Recognition of a bacterial glutaredoxin by a nanobody

A leucine on a helix, just past the Cys-Pro-Tyr-Cys motif, lies at the centre of this site on a bacterial glutaredoxin. Around it are small nonpolar residues, a basic edge and a neighbouring loop. All structures and binding effects described here are model predictions, and experiments might show something different.

Target sequence: MSAITVYTKPTCPYCLAAKALLRSKGVAFNEISIEGDAAKTREMIERSGRRTVPQIYIGDTHVGGFDDLHALDAQGGLDTLLAATV

Starting nanobody (VHH) sequence: QVQLQESGGGLVQPGGSLRLSCAASGFTYDKDVSSWVRQAPGEGREWVSDIVLIGNLIWYADSVKGRFTIARDNVKNTLYLLMDSLKSDDTAVYYCAREVLIEELGITETYWGQGTQVTVSS

Co-folded model of the target and the binder:
Amino acid sequence: MSAITVYTKPTCPYCLAAKALLRSKGVAFNEISIEGDAAKTREMIERSGRRTVPQIYIGDTHVGGFDDLHALDAQGGLDTLLAATV
Amino acid sequence: QVQLQESGGGLVQPGGSLRLSCAASGFTYDKDVSSWVRQAPGEGREWVSDIVLIGNLIWYADSVKGRFTIARDNVKNTLYLLMDSLKSDDTAVYYCAREVLIEELGITETYWGQGTQVTVSS
Repeated sequence: MSAITVYTKPTCPYCLAAKALLRSKGVAFNEISIEGDAAKTREMIERSGRRTVPQIYIGDTHVGGFDDLHALDAQGGLDTLLAATV
Repeated sequence: QVQLQESGGGLVQPGGSLRLSCAASGFTYDKDVSSWVRQAPGEGREWVSDIVLIGNLIWYADSVKGRFTIARDNVKNTLYLLMDSLKSDDTAVYYCAREVLIEELGITETYWGQGTQVTVSS
């Protein structure tokens, strides 16, 4: 079971970008599509407080969306968080 | 139908350079991720580098950062990987991949090439 979760939609460009960034780090992740799935949509909203995709979790840490993931990586914080979690 | 064909692999000494090419044929969507992925014998797959057309974003695995350069020629529909300062750890089969959003079907499809061998040995 992967410690990383990404909430997505099937035709979401920023979801593709988020997944590509995580793959570049050599980590596995669980993708949860919310498209046409009211239960998963509610889960994402209740867990994250946000209604947009992507939403990225590394362990219990809510990183946020793609912009948040990208900013964290640019600061070197993504590598640190992945090392502490994976 | 989309087909990907890699070329440019071979035997090279440590410190050497190679340029891999991946020619695509068939239709191409404008919302995709183009990738180089490598697999050494007995190892899992490693995503080496990506070009994401959204925002012209490029990422590299830490193991190749500063040594490898990904590039894309949209006119020739060809993906490149320029590999410099090669090390024995870079020995692997290198695959190109394209992950494409197909909006009219509501799906994402991933296409893979057949692979090209790169061997770094003294």

Residues are numbered sequentially along each chain, not by an antibody scheme. In the starting design, the central leucine, target Leu16, meets binder Val33 from CDR1 and Glu99 and Leu101 from CDR3. CDR2 covers an adjoining target surface that includes Tyr14, Ala17, Ala20, Leu21 and Phe66. Each variant is made from the baseline, meaning the best design so far, and is compared with it.

1. D50K, in CDR2, reduces predicted binding. Binder Asp50 rests against target Ala20, and the lysine variant cannot be placed reliably. A longer, positive side chain is probably ill suited to a stretch of the target helix that carries Lys19 and Arg23.

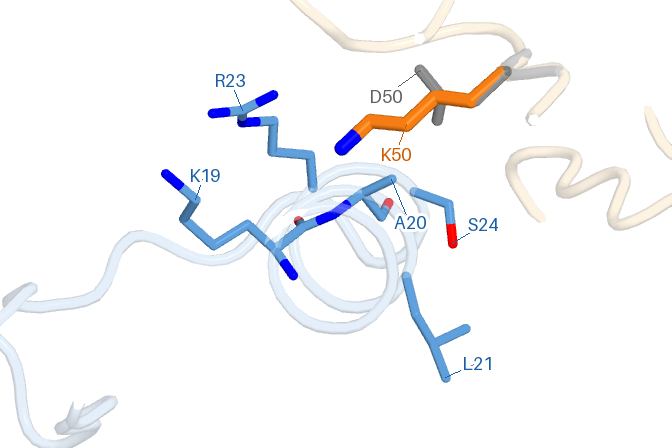
D50K laid onto the baseline pose near target Lys19, Ala20 and Arg23, with the old side chain in gray, the new one in orange and target residues in blue. Each close-up shows one of several predicted models, with close polar atoms joined by dashes; the text follows the consensus of the predictions, so the two can differ.

2. With K31Y in CDR1 and L101H in CDR3, predicted binding is reduced. In the baseline, binder Lys31 touches target Pro13, while Leu101 lies across target Thr11, Pro13 and Leu16. The new contacts are uncertain. A polar imidazole may cover this largely nonpolar patch less well than leucine, but either substitution could be responsible.

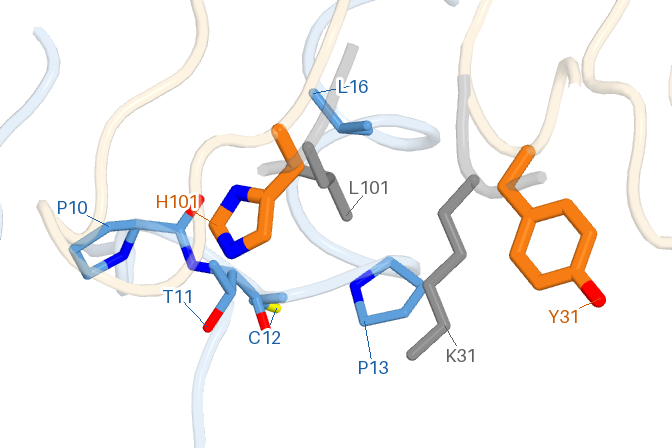
K31Y and L101H on the baseline pose, with target Thr11, Pro13 and Leu16.

3. The CDR2 substitution D50N reduces predicted binding. Asparagine is about the size of the aspartate that meets target Ala20, yet no dependable pose emerges. Since both a neutral and a positive replacement fare worse, the negative charge itself seems useful near the target's basic edge.

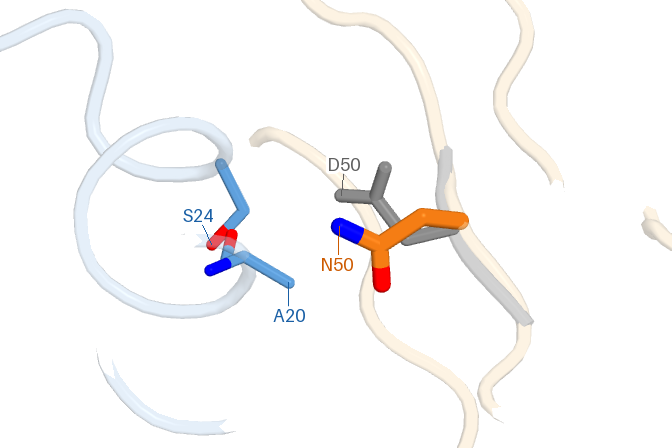
D50N overlaid on the baseline pose beside target Ala20 and Ser24.

4. When CDR3 carries E99W, predicted binding is reduced. Binder Glu99 lies against target Leu16 and forms salt bridges with target Lys19 and Arg23. Where the tryptophan would settle is unclear, but an uncharged indole cannot supply those ion pairs, and its bulk may be hard to accommodate.

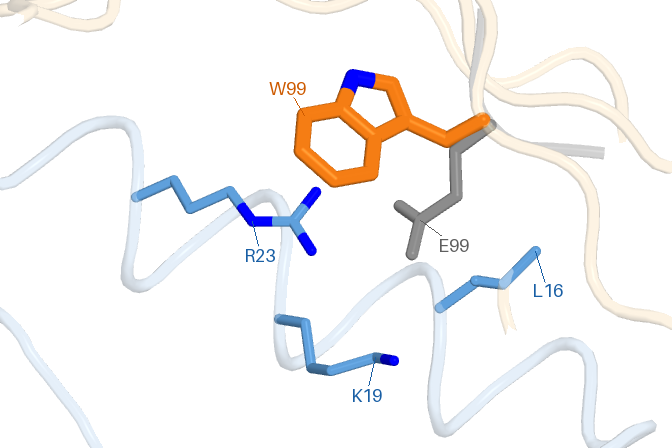
E99W on the baseline pose, with target Leu16, Lys19 and Arg23.

5. L101Y and E103N, both in CDR3, together reduce predicted binding. Binder Leu101 covers target Thr11, Pro13 and Leu16, and binder Glu103 also meets Thr11. The variant has no trustworthy pose, so crowding by the tyrosine ring and loss of the glutamate both remain possible causes.

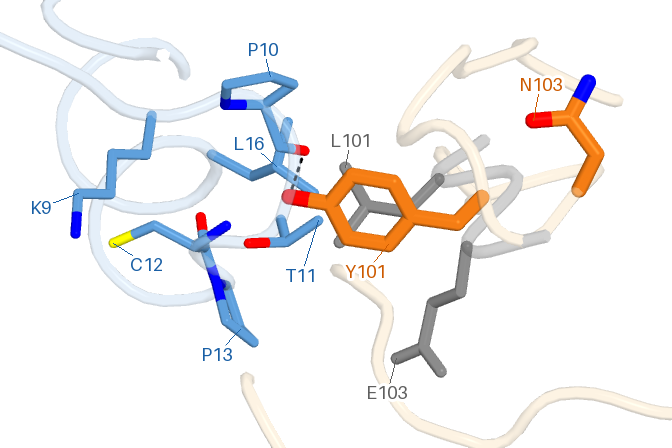
L101Y and E103N beside target Pro10, Thr11, Pro13 and Leu16.

6. For T108W in CDR3, predicted binding is reduced. Binder Thr108 makes a hydrogen bond to the backbone of target Pro10, whereas the tryptophan's contacts are unresolved. Bonding to a backbone requires a close, well aligned approach, which a small polar side chain probably manages more easily than a large ring system.

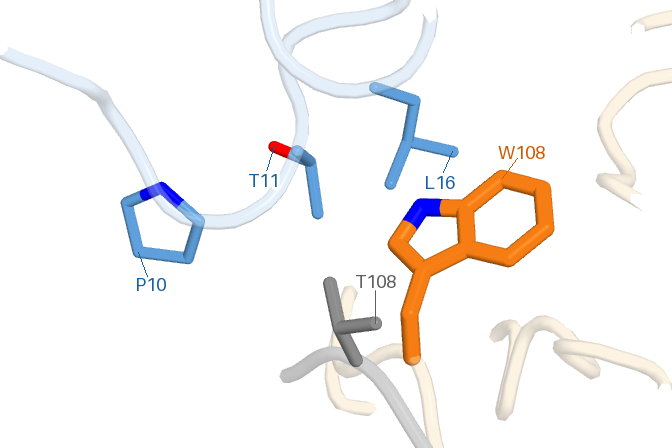
T108W laid onto the baseline pose near target Pro10, Thr11 and Leu16.

7. V33T, in CDR1, leaves predicted binding essentially unchanged. Binder Val33 sits against target Leu16, while threonine only grazes target Leu16 and Ala20. The two side chains share a branched shape, which may be why exchanging a methyl for a hydroxyl costs little. The baseline keeps valine.

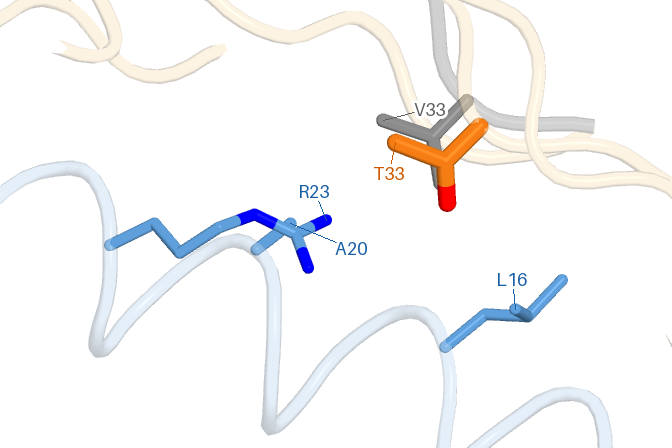
V33T with target Leu16, Ala20 and Arg23.

8. G106A adds a methyl group to CDR3 and reduces predicted binding. Binder Gly106 makes only glancing contact with target Pro10 and Thr11, and the alanine variant is not placed with confidence. The methyl may restrict the loop while offering no useful interaction in return.

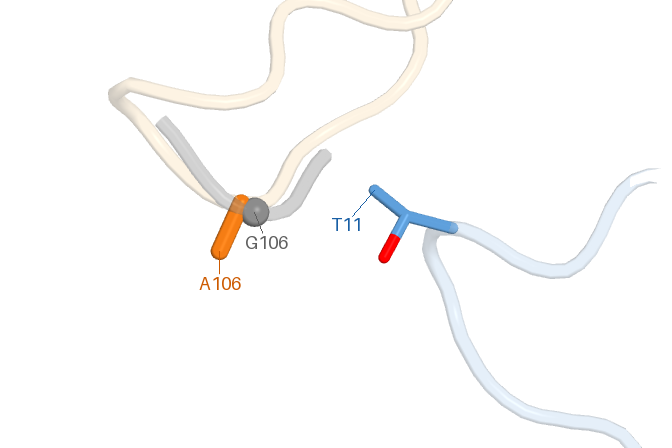
G106A on the baseline pose next to target Thr11.

9. With G106N at the same CDR3 position, predicted binding is improved. Where glycine merely brushes the target, binder Asn106 forms hydrogen bonds with target Thr11 and Glu35. An amide can both donate and accept hydrogen bonds, which plausibly explains why it helps at this polar rim and alanine does not. This variant becomes the baseline.

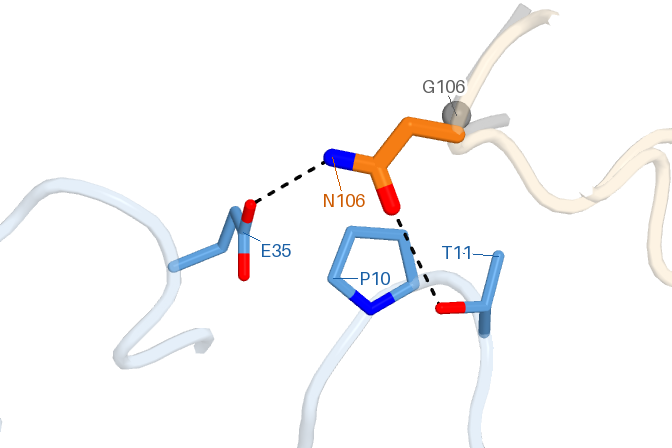
G106N with target Pro10, Thr11 and Glu35.

10. S35A, in CDR1, greatly reduces predicted binding. Binder Ser35 has no persistent contact with the target, and the variant yields no reliable pose, so the contacts do not explain the loss. The hydroxyl may have a structural role within the nanobody.

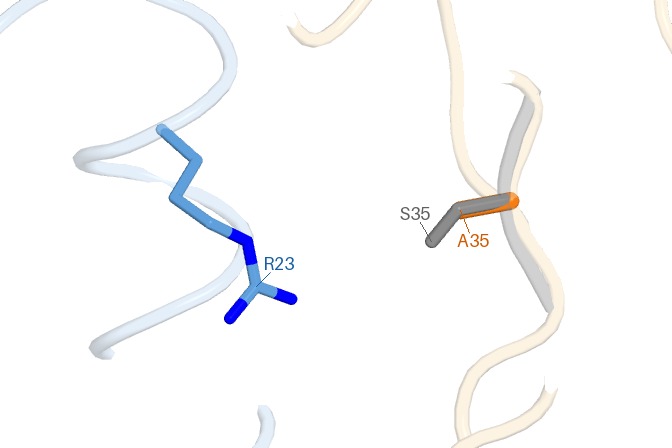
S35A overlaid on the baseline pose, with target Arg23.

11. When CDR1 carries D32N, predicted binding is sharply reduced. Binder Asp32 only skims target Leu16, and the asparagine's position is uncertain. So slight a contact hardly accounts for the result. The carboxylate might instead help to shape the loop or contribute a longer-range attraction.

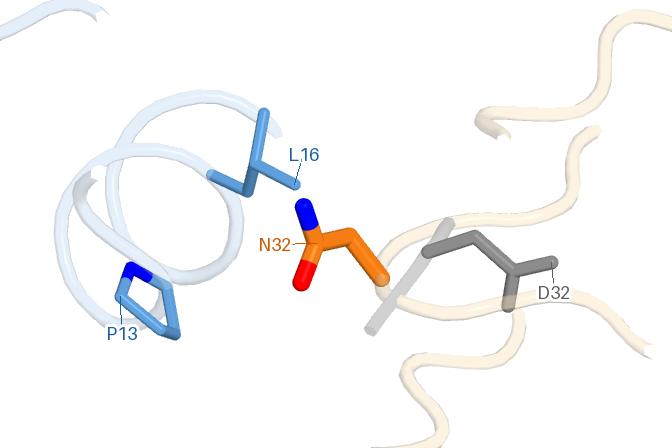
D32N on the baseline pose near target Pro13 and Leu16.

12. The CDR3 pair L101K and E103Y greatly reduces predicted binding. In this baseline, binder Leu101 still covers target Thr11, Pro13 and Leu16, while binder Glu103 scarcely reaches Thr11. No firm pose is available for the variant. Burying a lysine charge on that patch is likely to be costly, although the tyrosine's effect cannot be separated from it.

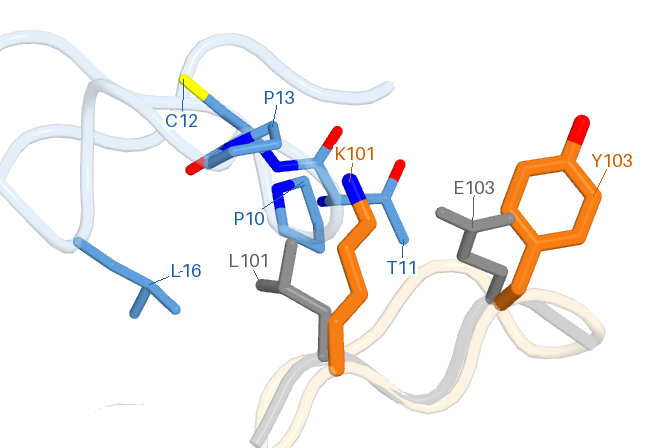
L101K and E103Y on the baseline pose, with target Thr11, Pro13 and Leu16.

13. K31H, in CDR1, improves predicted binding. Binder Lys31 is by now only in marginal contact with target Pro13, and His31 has no lasting contact at all. Elsewhere, binder Asp32 settles against target Leu16, binder Asp50 gains a salt bridge with target Arg23, and binder Leu57 reaches target His70. Binder Glu99 gives up its contact with target Leu16 and its bridge to Lys19. The benefit therefore appears indirect, perhaps through a small reseating of the nanobody. His31 joins Asn106 in the baseline.

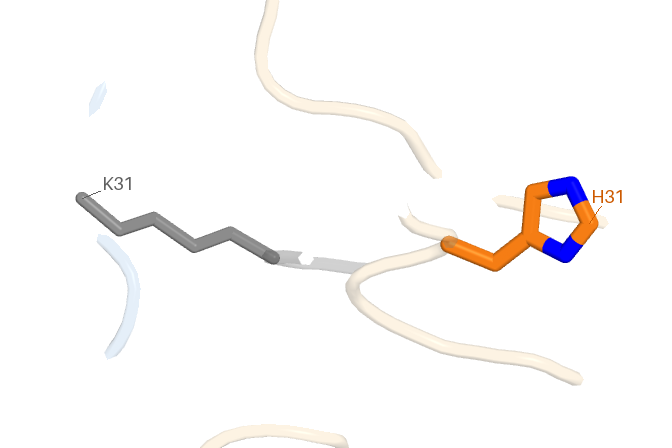
K31H, with the earlier binder laid onto the new pose and no target residue close enough to draw.

14. Combining D32F in CDR1 with W59G in CDR2 strongly reduces predicted binding. Binder Asp32 touches target Leu16, and binder Trp59 spreads over target Ala17, Ala20, Leu21, Ser24 and Phe66. The variant's contacts cannot be assigned. Glycine would presumably leave that broad surface uncovered, but position 32 is sensitive in its own right, so both substitutions may contribute.

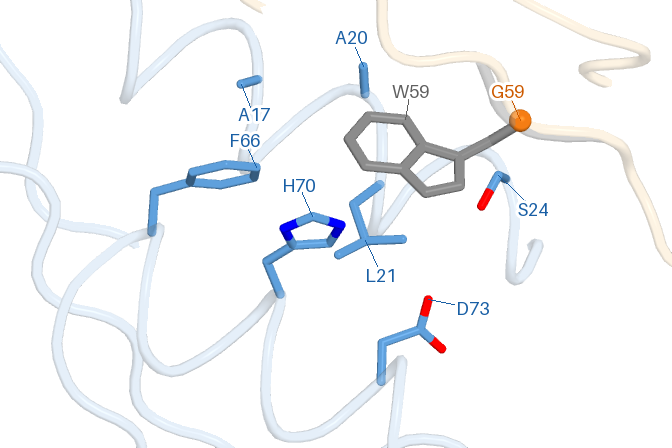
W59G on the baseline pose, with target Ala17, Ala20, Leu21, Ser24 and Phe66.

15. With V33W in CDR1 and T108Y in CDR3, predicted binding is greatly reduced. Binder Val33 and Thr108 both lie against target Leu16, and the threonine also bonds to the backbone of target Pro10. Large aromatic rings in these close quarters could hold the surfaces apart, though the pose is too uncertain to show this or to single out either one.

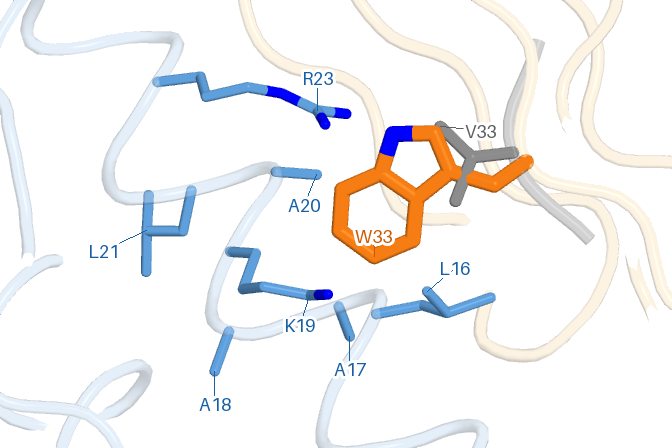
V33W laid onto the baseline pose near target Leu16, Lys19, Ala20 and Arg23.

16. N106V, in CDR3, reduces predicted binding by a wide margin. Binder Asn106 rests on target Pro10 and forms hydrogen bonds with target Thr11 and Glu35. The valine variant has no dependable pose, and its side chain could make neither bond. Together with the alanine result, this suggests that the position rewards polar groups more than added volume.

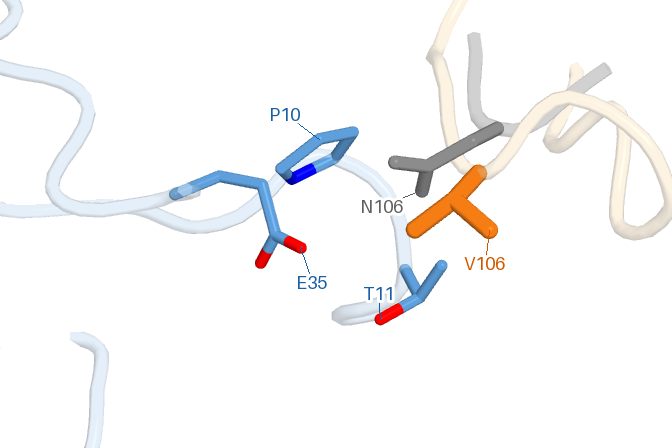
N106V with target Pro10, Thr11 and Glu35.

17. Exchanging one CDR2 aromatic for another, W59Y, reduces predicted binding. Tyrosine retains the tryptophan's contacts with target Ala20, Leu21 and Ser24 but loses Ala17 and Phe66. The rest of the interface shifts too: binder His31, Trp47 and Glu99 gain contacts with target Pro13, Ser24 and Leu16, respectively, while binder Asp32 leaves Leu16, Leu57 leaves target His70, and Glu99 loses its bridge to target Arg23. The smaller ring seems unable to span the whole nonpolar patch.

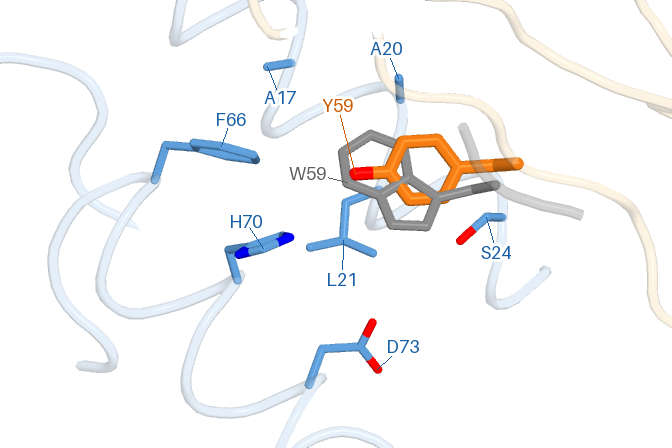
W59Y with target Ala17, Ala20, Leu21, Ser24 and Phe66.

18. When L101I and T108N are made together in CDR3, predicted binding is greatly improved. Binder Ile101 covers target Thr11, Pro13 and Leu16, as leucine does. Binder Asn108 keeps the hydrogen bond to the backbone of target Pro10, without the threonine's contact on Leu16. Binder Asn106 now lies against target Glu35 but loses its Pro10 contact and Thr11 hydrogen bond, and the bridge from binder Asp50 to target Arg23 disappears. These contacts do not readily explain so large a gain. A better fit of the loop is possible, and neither substitution can be credited alone. Both enter the baseline.

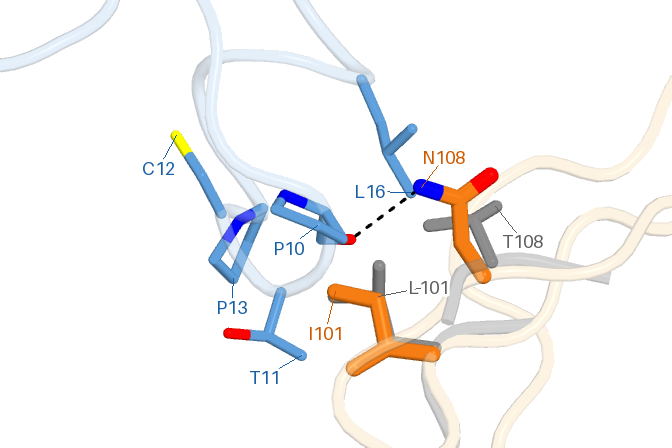
L101I and T108N with target Pro10, Thr11, Pro13 and Leu16.

19. The adjacent CDR3 substitutions I101L and I102L sharply reduce predicted binding. In the baseline, binder Ile101 covers target Thr11, Pro13 and Leu16, and binder Ile102 just brushes Thr11. Neither leucine holds a stable contact. Binder Asp32 also parts from target Leu16 and Asn106 no longer lies against target Glu35, although binder Glu99 regains Leu16. Since Leu101 sits well in earlier baselines, the loss may reflect the change at 102 or the way the two leucines shape a loop that now contains Asn108.

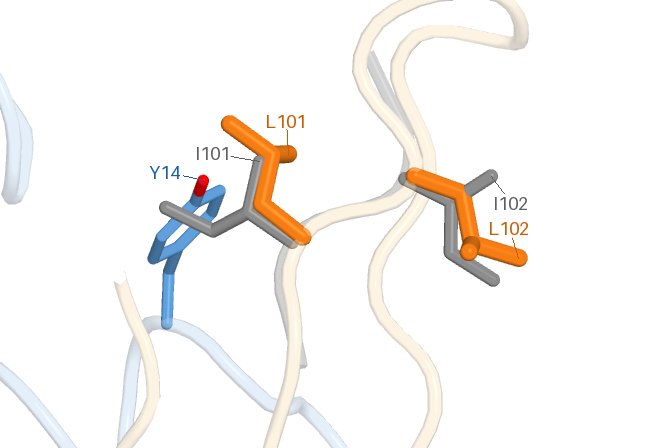
I101L and I102L, with the earlier binder laid onto the new pose and target Tyr14 drawn.

The best design overall is variant 18. It carries K31H, L101I, G106N and T108N, and its predicted binding is greatly improved over that of the starting design, with a confidently modelled interface.

Final nanobody sequence: QVQLQESGGGLVQPGGSLRLSCAASGFTYDHDVSSWVRQAPGEGREWVSDIVLIGNLIWYADSVKGRFTIARDNVKNTLYLLMDSLKSDDTAVYYCAREVIIEELNINETYWGQGTQVTVSS

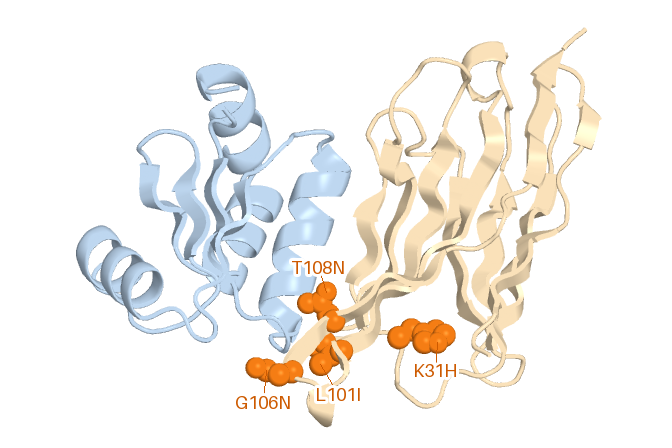
The whole final complex, with the target in pale blue, the binder in pale orange and the side chains that differ from the start as orange spheres.

Against this glutaredoxin, the predictions favor a nonpolar centre with closely matched side-chain sizes. Binder Trp59 supplies a broad ring over target Ala17, Ala20, Leu21 and Phe66, supported by binder Val52, Ile54 and Leu57, which are not varied here. Around target Pro13 and Leu16, compact branched residues are favored, with isoleucine at binder position 101 and valine or threonine at 33.

At the edges, the predictions favor specific polar partners. Binder Glu99 pairs with target Arg23, and aspartate is preferred at nearby binder position 50. Binder Asn106 bonds to target Glu35, and binder Asn108 to the backbone of target Pro10. In CDR1, His31, Asp32 and Ser35 are favored for reasons that direct contacts explain poorly or not at all.

The changes to avoid, as modelled, are loss of the acids at binder positions 32, 50 and 99, loss of the hydroxyl at 35, a smaller side chain at 59, a nonpolar one at 106 and a bulky ring at 108. Tryptophan at 33, aromatic or charged residues at 101 and leucine at 102 also look unfavorable, although that evidence comes only from paired substitutions.